Designing a nanobody against endonuclease MjaVIP

The target is endonuclease MjaVIP from Helicobacter pylori.

Target sequence: MFGLSLADIILERFKDFMREQLEPYKSLQVFYTQEKERFLNDKMSDYIKQNKSKEEASILARQGFVSAVGRAL

Starting nanobody, numbered sequentially along the chain: QLQLQESGPGLVKPSETLSLTCTVSGGSISRYFTVWGWIRQPPGKGLEWIGHINYSGRALYNPSLENRVTISVDTSKNQFSLKLSSVTAADTAVYYCARVNTFNLLQRHRGQGTLVTVSS

Structure prediction before any mutation:
């Protein structure tokens, strides 16, 4: 089995989704950024409602984000 | 367990608008880290992505179809839809709706597909 980088694997898999442009990376990067922001903002708001400081809420939200990514993979 | 089901007419006349709906069950269309897509496969050809939409209604389209396609989302009905205008015989294909994980672009789940034939 030939060794392929993660970027190579992503590119090969998404040829079947998208045309031969950089569109797959560009369009999905936009959605990823929006989803990350939505998740972090929602969790920060939840923690602030629990009387966490803004700094503490940010740390907890980012930890939750990493956990959520791991579970989604 | 999340399920996707395509619905809509299987026969569309040339020059008219193809219209399909995808109903999502077993999970919310607003789930984190998810975009919703439409793909198609003409007979004997490969898969072609049509476009993606997120829960807030932001859509991005395949440039080759962009001037004829609209994807919409209705979170209250847990559905998203496809409209493709000015169809020709070249638009005959099996149409699939799909869920795509925004963190792992290789993870996707699609419905069983519905054949749409463009014919007089």
């Amino acid at each position: 089995m030939f060794g392929l980088s993660l970027a190579d694997i992503i590119l090969e898999r998404f040829k079947d989704f998208m045309r031969e442009q950089l569109e797959p990376y560009k369009s999905l990067q936009v959605f990823y950024t929006q989803e990350k922001e939505r998740f972090l903002n929602d969790k920060m708001s939840d923690y602030i409602k629990q009387n966490k400081s803004k700094e503490e809420a940010s740390i907890l939200a980012r930890q939750g984000f990493v956990s959520a990514v791991g579970r989604a993979l | 367990q999340l399920q996707l089901q395509e619905s809509g007419p299987g026969l569309v006349k040339p020059s008219e608008t193809l219209s399909l709906t995808c109903t999502v069950s077993g999970g919310s269309i607003s789930r984190y880290f998810t975009v919703w897509g439409w793909i198609r496969q003409p007979p004997g050809k490969g898969l072609e992505w049509i476009g993606h939409i997120n829960y807030s209604g932001r859509a991005l389209y395949n440039p080759s179809l962009e001037n004829r396609v609209t994807i919409s989302v209705d979170t209250s009905k847990n559905q998203f839809s496809l409209k493709l205008s000015s169809v020709t015989a070249a638009d005959t294909a099996v149409y699939y709706c799909a869920r795509v994980n925004t963190f792992n672009l290789l993870q996707r789940h699609r419905g069983q597909g519905t054949l749409v034939t463009v014919s007089s």

All structures and effects on binding described here are computed predictions, not measurements.

1. Problem: The starting nanobody has no reliable placement on the target. What do the replacements T34F in CDR1 and L105Y in CDR3 do? Solution: They give a predicted gain, and this mutant becomes the incumbent, the best design so far and the basis for the next mutant. Y105 lies against target Y25 and L28 and hydrogen-bonds to Y25, while F34 makes no consistent contact. The new ring at 105 may anchor CDR3, though F34 could help indirectly.

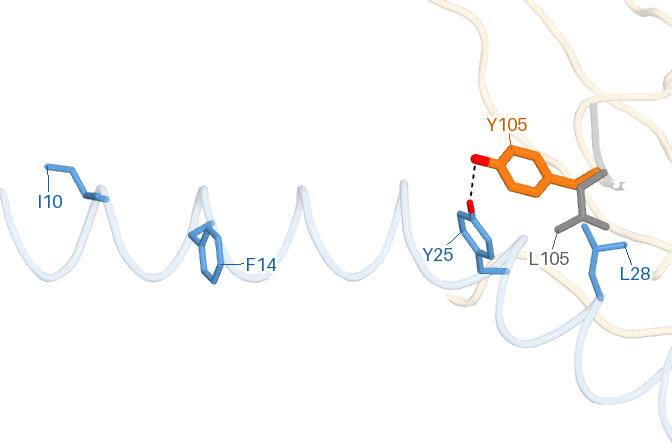
L105Y near target Y25 and L28, with the old side chain gray, the new one orange and target residues blue. Only one of the repeated predictions is pictured each time, with dashes for its possible hydrogen bonds; some don't hold up in repeat predictions, and the text doesn't count them.

2. Problem: In CDR1, R31 grazes target E35 and R38, while binder Y32 rests on target R38, F39 and D42 and hydrogen-bonds to D42. How do R31L and Y32L fare? Solution: The mutant is predicted to bind far worse and has no dependable pose. Leucine offers neither a ring nor a hydroxyl, so it probably suits this partly charged patch poorly.

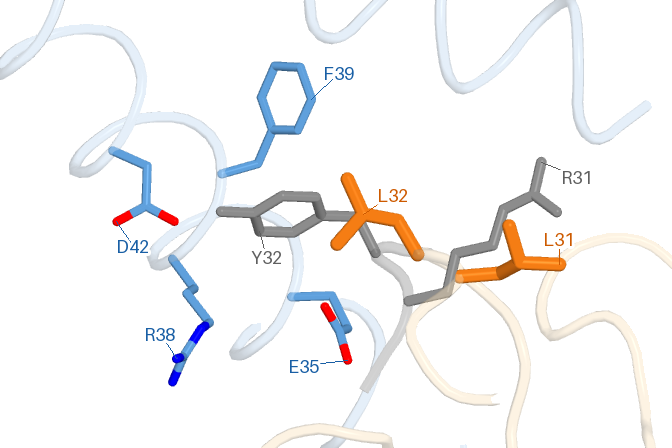
R31L and Y32L beside target E35, R38, F39 and D42.

3. Problem: Binder F33 contacts target E35, F39 and F65, with a backbone hydrogen bond to E35. Binder F103 meets target Y32, V69, A72 and L73. What follows from F33Y and F103D? Solution: The predicted loss is large, and the placement becomes uncertain. Both replacements bring polar groups to hydrophobic surfaces, where burying aspartate's charge could be especially costly.

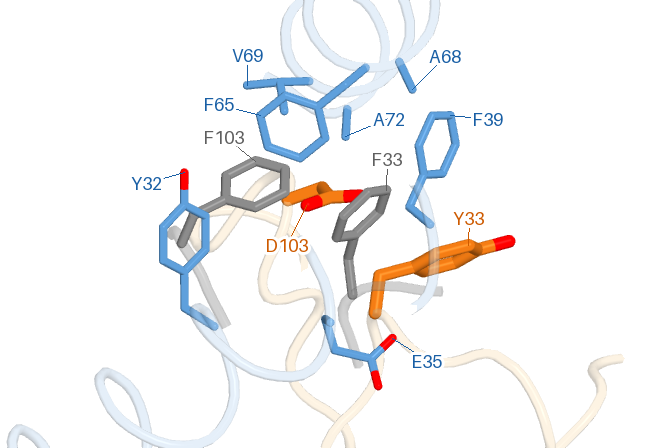
F33Y and F103D laid onto the incumbent's pose, near target Y32, E35, F39, F65 and V69.

4. Problem: Binder F33 sits against target E35, F39 and F65, and L60 in CDR2 against target S27, V30 and F31. What happens with F33W and L60W? Solution: The modelled interface deteriorates sharply, leaving no trustworthy pose. Tryptophan's double ring may be too bulky at one or both sites.

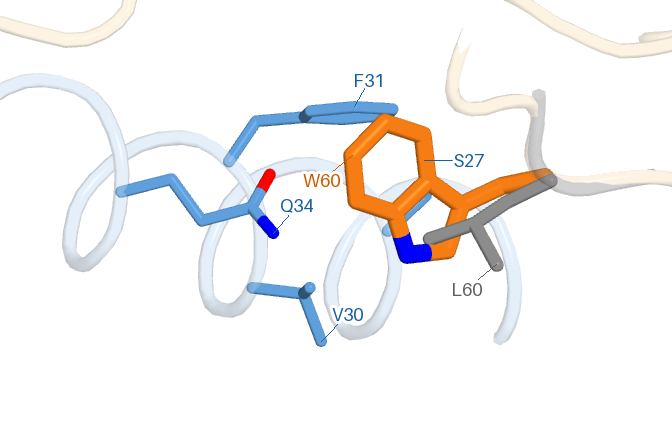
L60W laid onto the incumbent's pose, beside target S27, V30, F31 and Q34.

5. Problem: Binder L60 touches target S27, V30 and F31, and V100 in CDR3 touches target L28. How do L60Y and V100D compare? Solution: This mutant comes out far ahead in the prediction and becomes the incumbent. Y60 keeps leucine's partners, and D100 only brushes L28. These contacts do not explain so large a gain, and neither replacement can take sole credit.

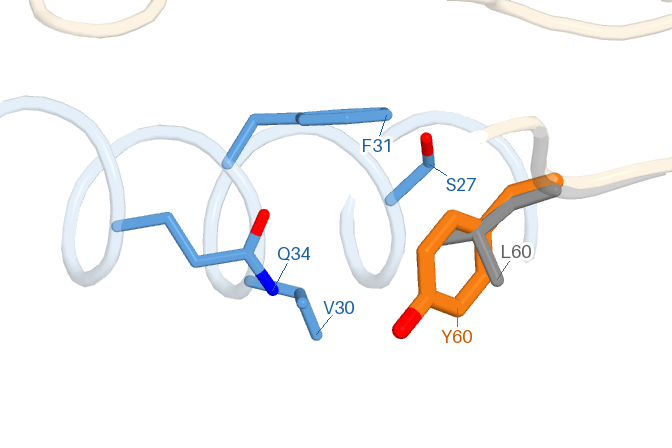
L60Y with target S27, V30, F31 and Q34.

6. Problem: In CDR3, N101 skims target L28 and A72, while F103 lies on target Y32, V69 and A72. What is the effect of N101Y and F103W? Solution: The modelled interaction gets much weaker, with no reliable arrangement of the chains. Enlarging two nearby residues may crowd the loop against the target's helices.

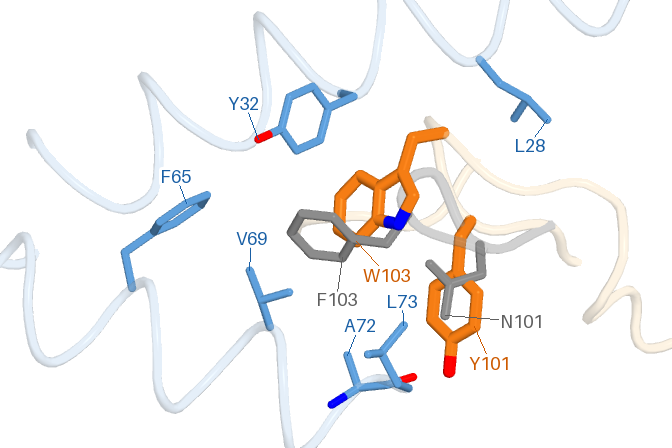
N101Y and F103W laid onto the incumbent's pose, near target L28, Y32, V69 and A72.

7. Problem: Binder Y32 covers target R38, F39 and D42, and R58 in CDR2 leans on target F31 and Q34. What do Y32G and R58Y bring? Solution: They bring a large predicted loss and an unsettled pose. Glycine removes the ring and the hydroxyl that bonds to D42, and may loosen CDR1. The part played by R58Y cannot be separated.

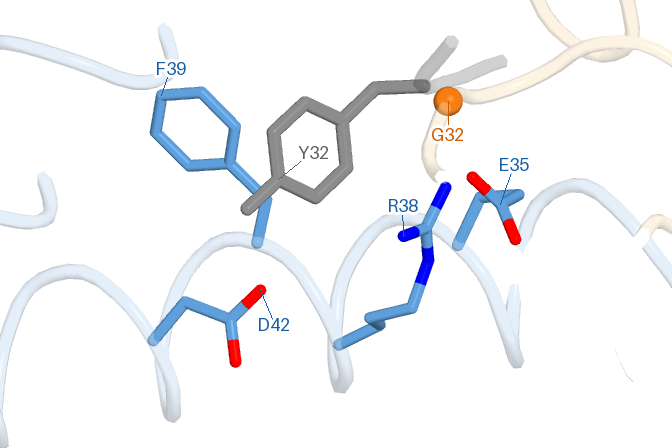
Y32G laid onto the incumbent's pose, beside target E35, R38, F39 and D42.

8. Problem: Y55 in CDR2 rests against target R38, and binder N101 lightly contacts target L28 and A72. Where do Y55D and N101V leave the design? Solution: It falls far behind in the prediction and cannot be placed with confidence. Aspartate may be a poor substitute for a ring lying along arginine, and branched valine could distort CDR3.

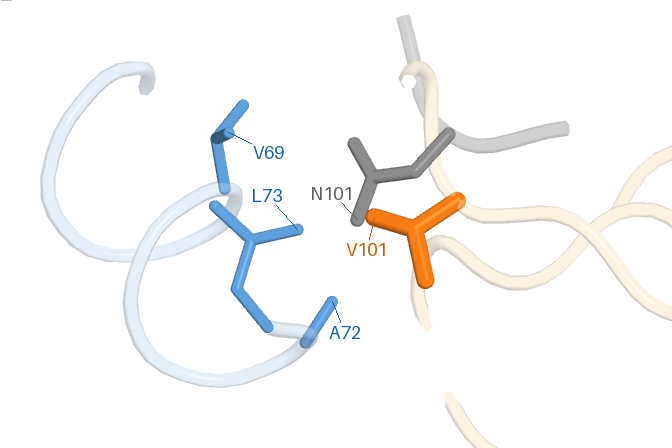
N101V near target V69, A72 and L73.

9. Problem: Binder F33 engages target E35, F39 and F65, while T102 in CDR3 sits against target F31 and Y32. What comes of F33V with T102F? Solution: Predicted binding is far worse, and no clear pose emerges. Valine may leave a gap at 33, while phenylalanine may overfill the space at 102.

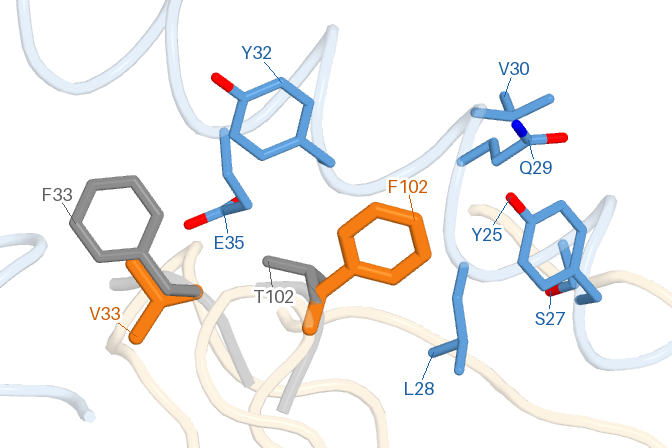
F33V and T102F laid onto the incumbent's pose, near target L28, Q29, Y32 and E35.

10. Problem: Binder Y55 contacts target R38, and binder F103 contacts target Y32, V69 and A72. How does the interface respond to Y55E and F103R? Solution: The modelled interface deteriorates greatly and loses its defined placement. Glutamate could in principle pair with R38, but losing the ring at 55 or putting a charge on the hydrophobic patch at 103 probably costs more.

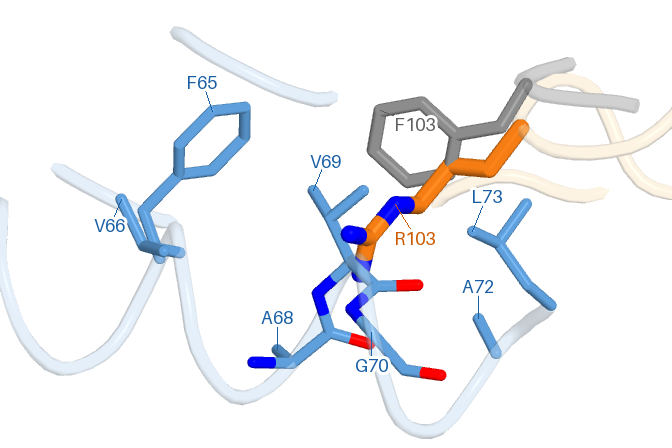
F103R laid onto the incumbent's pose, near target F65, V69, A72 and L73.

11. Problem: In CDR3, T102 touches target F31 and Y32, whereas R108 has no regular partner. What do T102I and R108Y change? Solution: The result is a large predicted loss, without a credible pose. Isoleucine is larger than threonine and lacks its hydroxyl, which may matter here, though an indirect effect of R108Y is also possible.

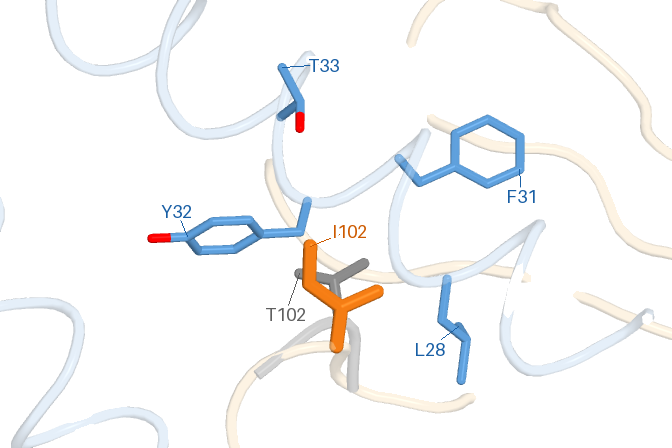
T102I laid onto the incumbent's pose, beside target L28, F31 and Y32.

12. Problem: Binder D100 just reaches target L28, and binder F103 rests on target Y32, V69 and A72. How do D100F and F103V fare? Solution: The modelled interface improves, and both replacements pass into the new incumbent. F100 still only grazes L28, while V103 contacts target Y32, A72 and L73. Elsewhere, binder N104 now meets L73, and binder Y60 and Y105 hydrogen-bond to target Q34 and the backbone of target Q29, respectively. A smaller hydrophobic residue at 103 may let the loop settle closer, although F100 could also contribute.

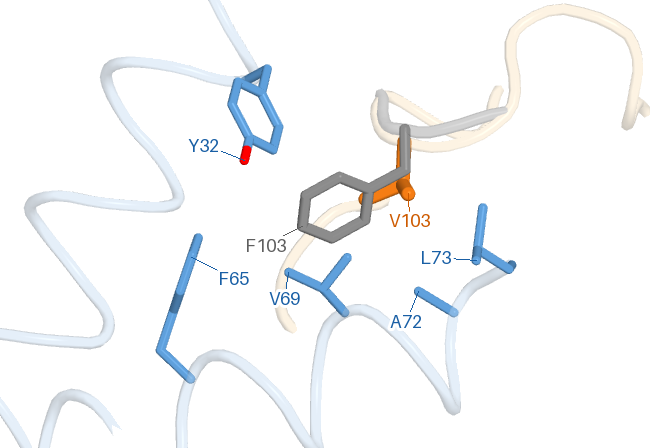
F103V among target Y32, F65, V69, A72 and L73.

13. Problem: Binder Y32 lies along target R38 and F39 and hydrogen-bonds to target D42, and binder N104 touches target L73. What happens with Y32W and N104L? Solution: The mutant comes out far behind in the prediction, its position uncertain. Tryptophan is aromatic but probably cannot reproduce tyrosine's fit and hydrogen-bond geometry. N104L may add to the cost.

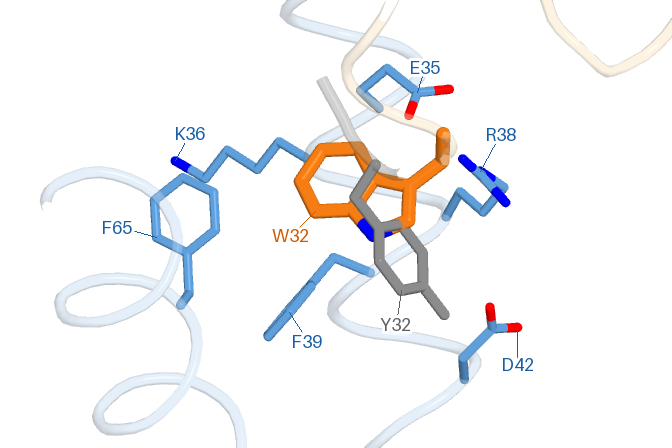
Y32W laid onto the incumbent's pose, near target E35, R38, F39 and D42.

14. Problem: N54 in CDR2 sits on target F31, and binder R108 brushes target Y25. What follows from N54L and R108I? Solution: The modelled interaction gets much weaker. L54 contacts target F31 and E35, and I108 reaches target F14 and M18. Binder I39 and L47 also meet F14, with L47 touching target F17 too, while binder Y60 loses its hydrogen bond to target Q34. The added hydrophobic contact does not compensate, and leucine beside charged E35 may be unfavorable.

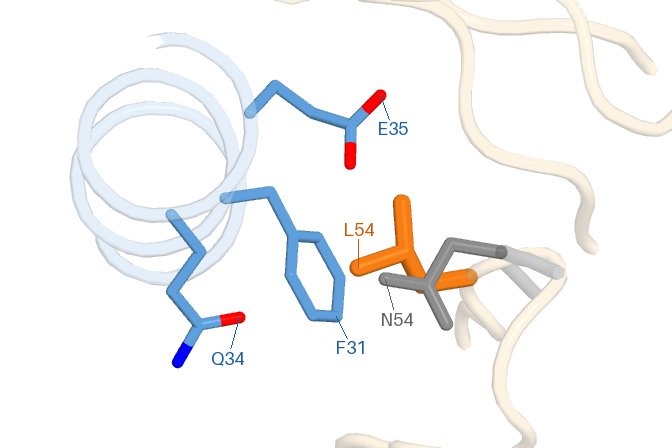
N54L beside target F31, Q34 and E35.

15. Problem: Binder N54 and R58 both lean on target F31, and R58 also meets target Q34. What is the effect of N54F and R58V? Solution: The design is predicted to bind far worse and lacks a dependable pose. A ring at 54 may crowd F31, while valine lacks arginine's reach and polar tip.

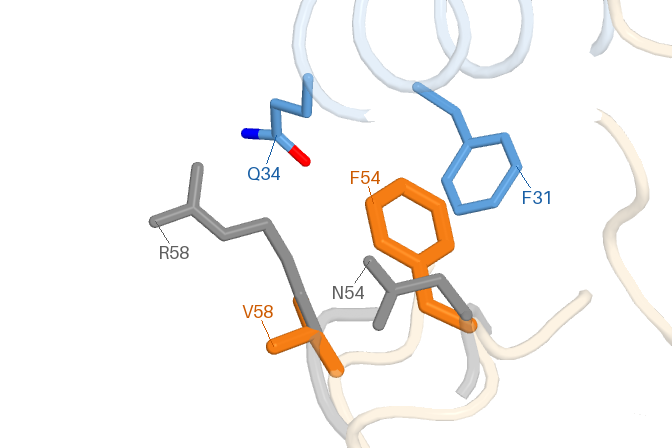
N54F and R58V with target F31 and Q34.

16. Problem: Binder T102 contacts target F31 and Y32. Binder Y105 spans target Y25, L28 and Q29, hydrogen-bonding to the Q29 backbone. How do T102I and Y105L compare? Solution: They produce a large predicted loss. I102 adds target E35 to its partners, but L105 keeps only L28. Binder F33 and Y55 gain interactions, while binder Y32, H52 and Y60 lose some. Leucine probably covers the helix less well than a ring, though T102I, also present in mutant 11, could be responsible.

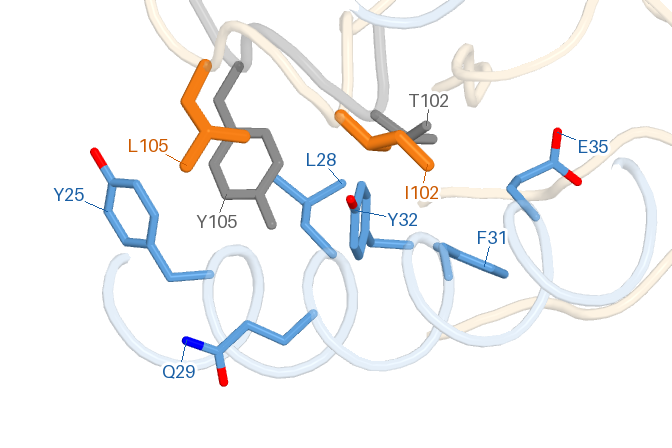
T102I and Y105L near target Y25, L28, Q29, F31, Y32 and E35.

17. Problem: V35 in CDR1 rests on target F31, which I53 in CDR2 only skims. What do V35F and I53V do? Solution: The modelled interface deteriorates markedly. F35 touches target L28 as well as F31, V53 remains marginal, and the nanobody shifts. Binder N54 takes over from Y60 in hydrogen-bonding to target Q34, while binder H52 leaves L28 and binder Y105 leaves target Y25. Extra bulk at 35 may push its neighbors out of position.

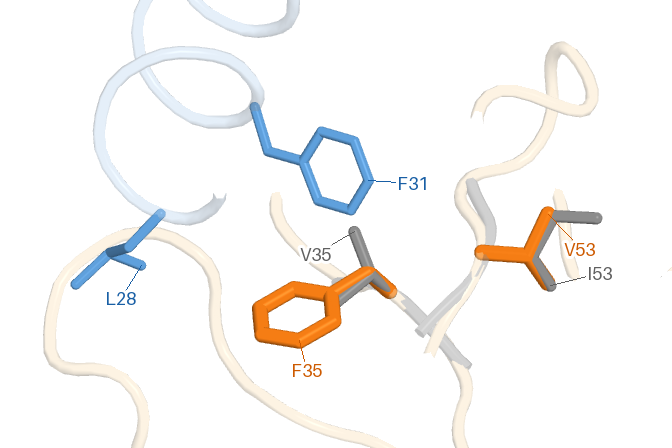
V35F and I53V near target L28 and F31, with the old binder laid onto the new pose.

18. Problem: Binder Y55 lies against target R38, and Q107 in CDR3 grazes target A72 and L73. What comes of Y55D with Q107F? Solution: The prediction puts this mutant far behind. D55 forms a salt bridge with R38 but sits close to negatively charged target E35, and F107 meets target F14. Binder F33 gains contacts, while binder S30 loses its backbone hydrogen bond to R38, and binder Y32 and V103 lose their packing against target D42 and A72. Repulsion from E35 may offset the salt bridge, and F107 may disturb the fit of CDR3.

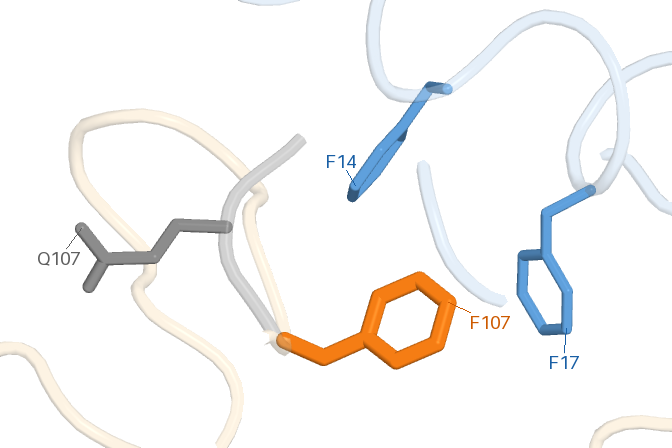
Q107F near target F14 and F17, with the old binder laid onto the new pose.

19. Problem: Binder Y60 contacts target S27, V30 and F31 and hydrogen-bonds to target Q34. Binder Y105 contacts target Y25, L28 and Q29 and hydrogen-bonds to the Q29 backbone. What happens with Y60L and Y105F? Solution: The modelled interaction gets stronger, making this mutant the incumbent. L60 and F105 keep the same packing partners without either hydrogen bond. Nonpolar fit may matter more here than hydroxyls, which must give up water to bond to the target.

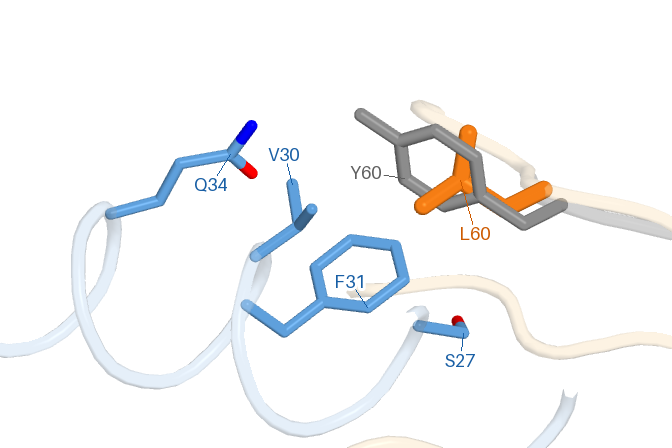
Y60L beside target S27, V30, F31 and Q34.

Mutant 19 is the best design overall, with a confidently modelled interface, and is predicted to bind far better than the start. It differs from the start by T34F, V100F, F103V and L105F, position 60 having returned to leucine.

Final sequence: QLQLQESGPGLVKPSETLSLTCTVSGGSISRYFFVWGWIRQPPGKGLEWIGHINYSGRALYNPSLENRVTISVDTSKNQFSLKLSSVTAADTAVYYCARFNTVNFLQRHRGQGTLVTVSS

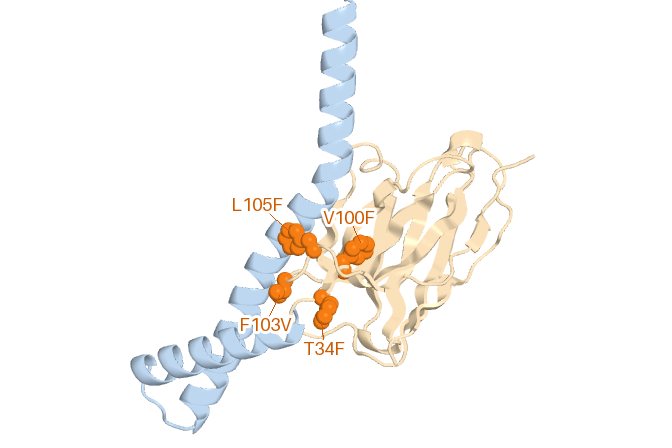
The final complex, with the target pale blue, the binder pale orange and side chains that differ from the start as orange spheres.

The predictions favor a binder that runs along the target's helical stretch from E23 to D42 and also reaches F65, A72 and L73. In CDR1, they favor tyrosine at 32 against target R38, F39 and D42, and phenylalanine at 33 against target E35, F39 and F65, supported by backbone hydrogen bonds from binder S30 and F33. Binder Y55 adds a ring beside target R38. Target F31 is surrounded by modestly sized binder V35, N54, L60 and T102, together with the long R58, which hydrogen-bonds to target Q34. Binder W49, H52 and P63, which no mutant varies, cover the region around target E23, P24 and S27. In CDR3, the preference is for a compact hydrophobic residue at 103 and an aromatic ring at 105, over target Y25, L28 and Q29.

The predictions disfavor charge or tryptophan at binder position 103, acids at 55, added bulk at 35, 54, 101 and 102, and every tested substitute at 32 and 33. Mutants that reach toward target F14 with hydrophobic side chains also fall behind. Because the replacements come in pairs, each single-position preference remains an inference.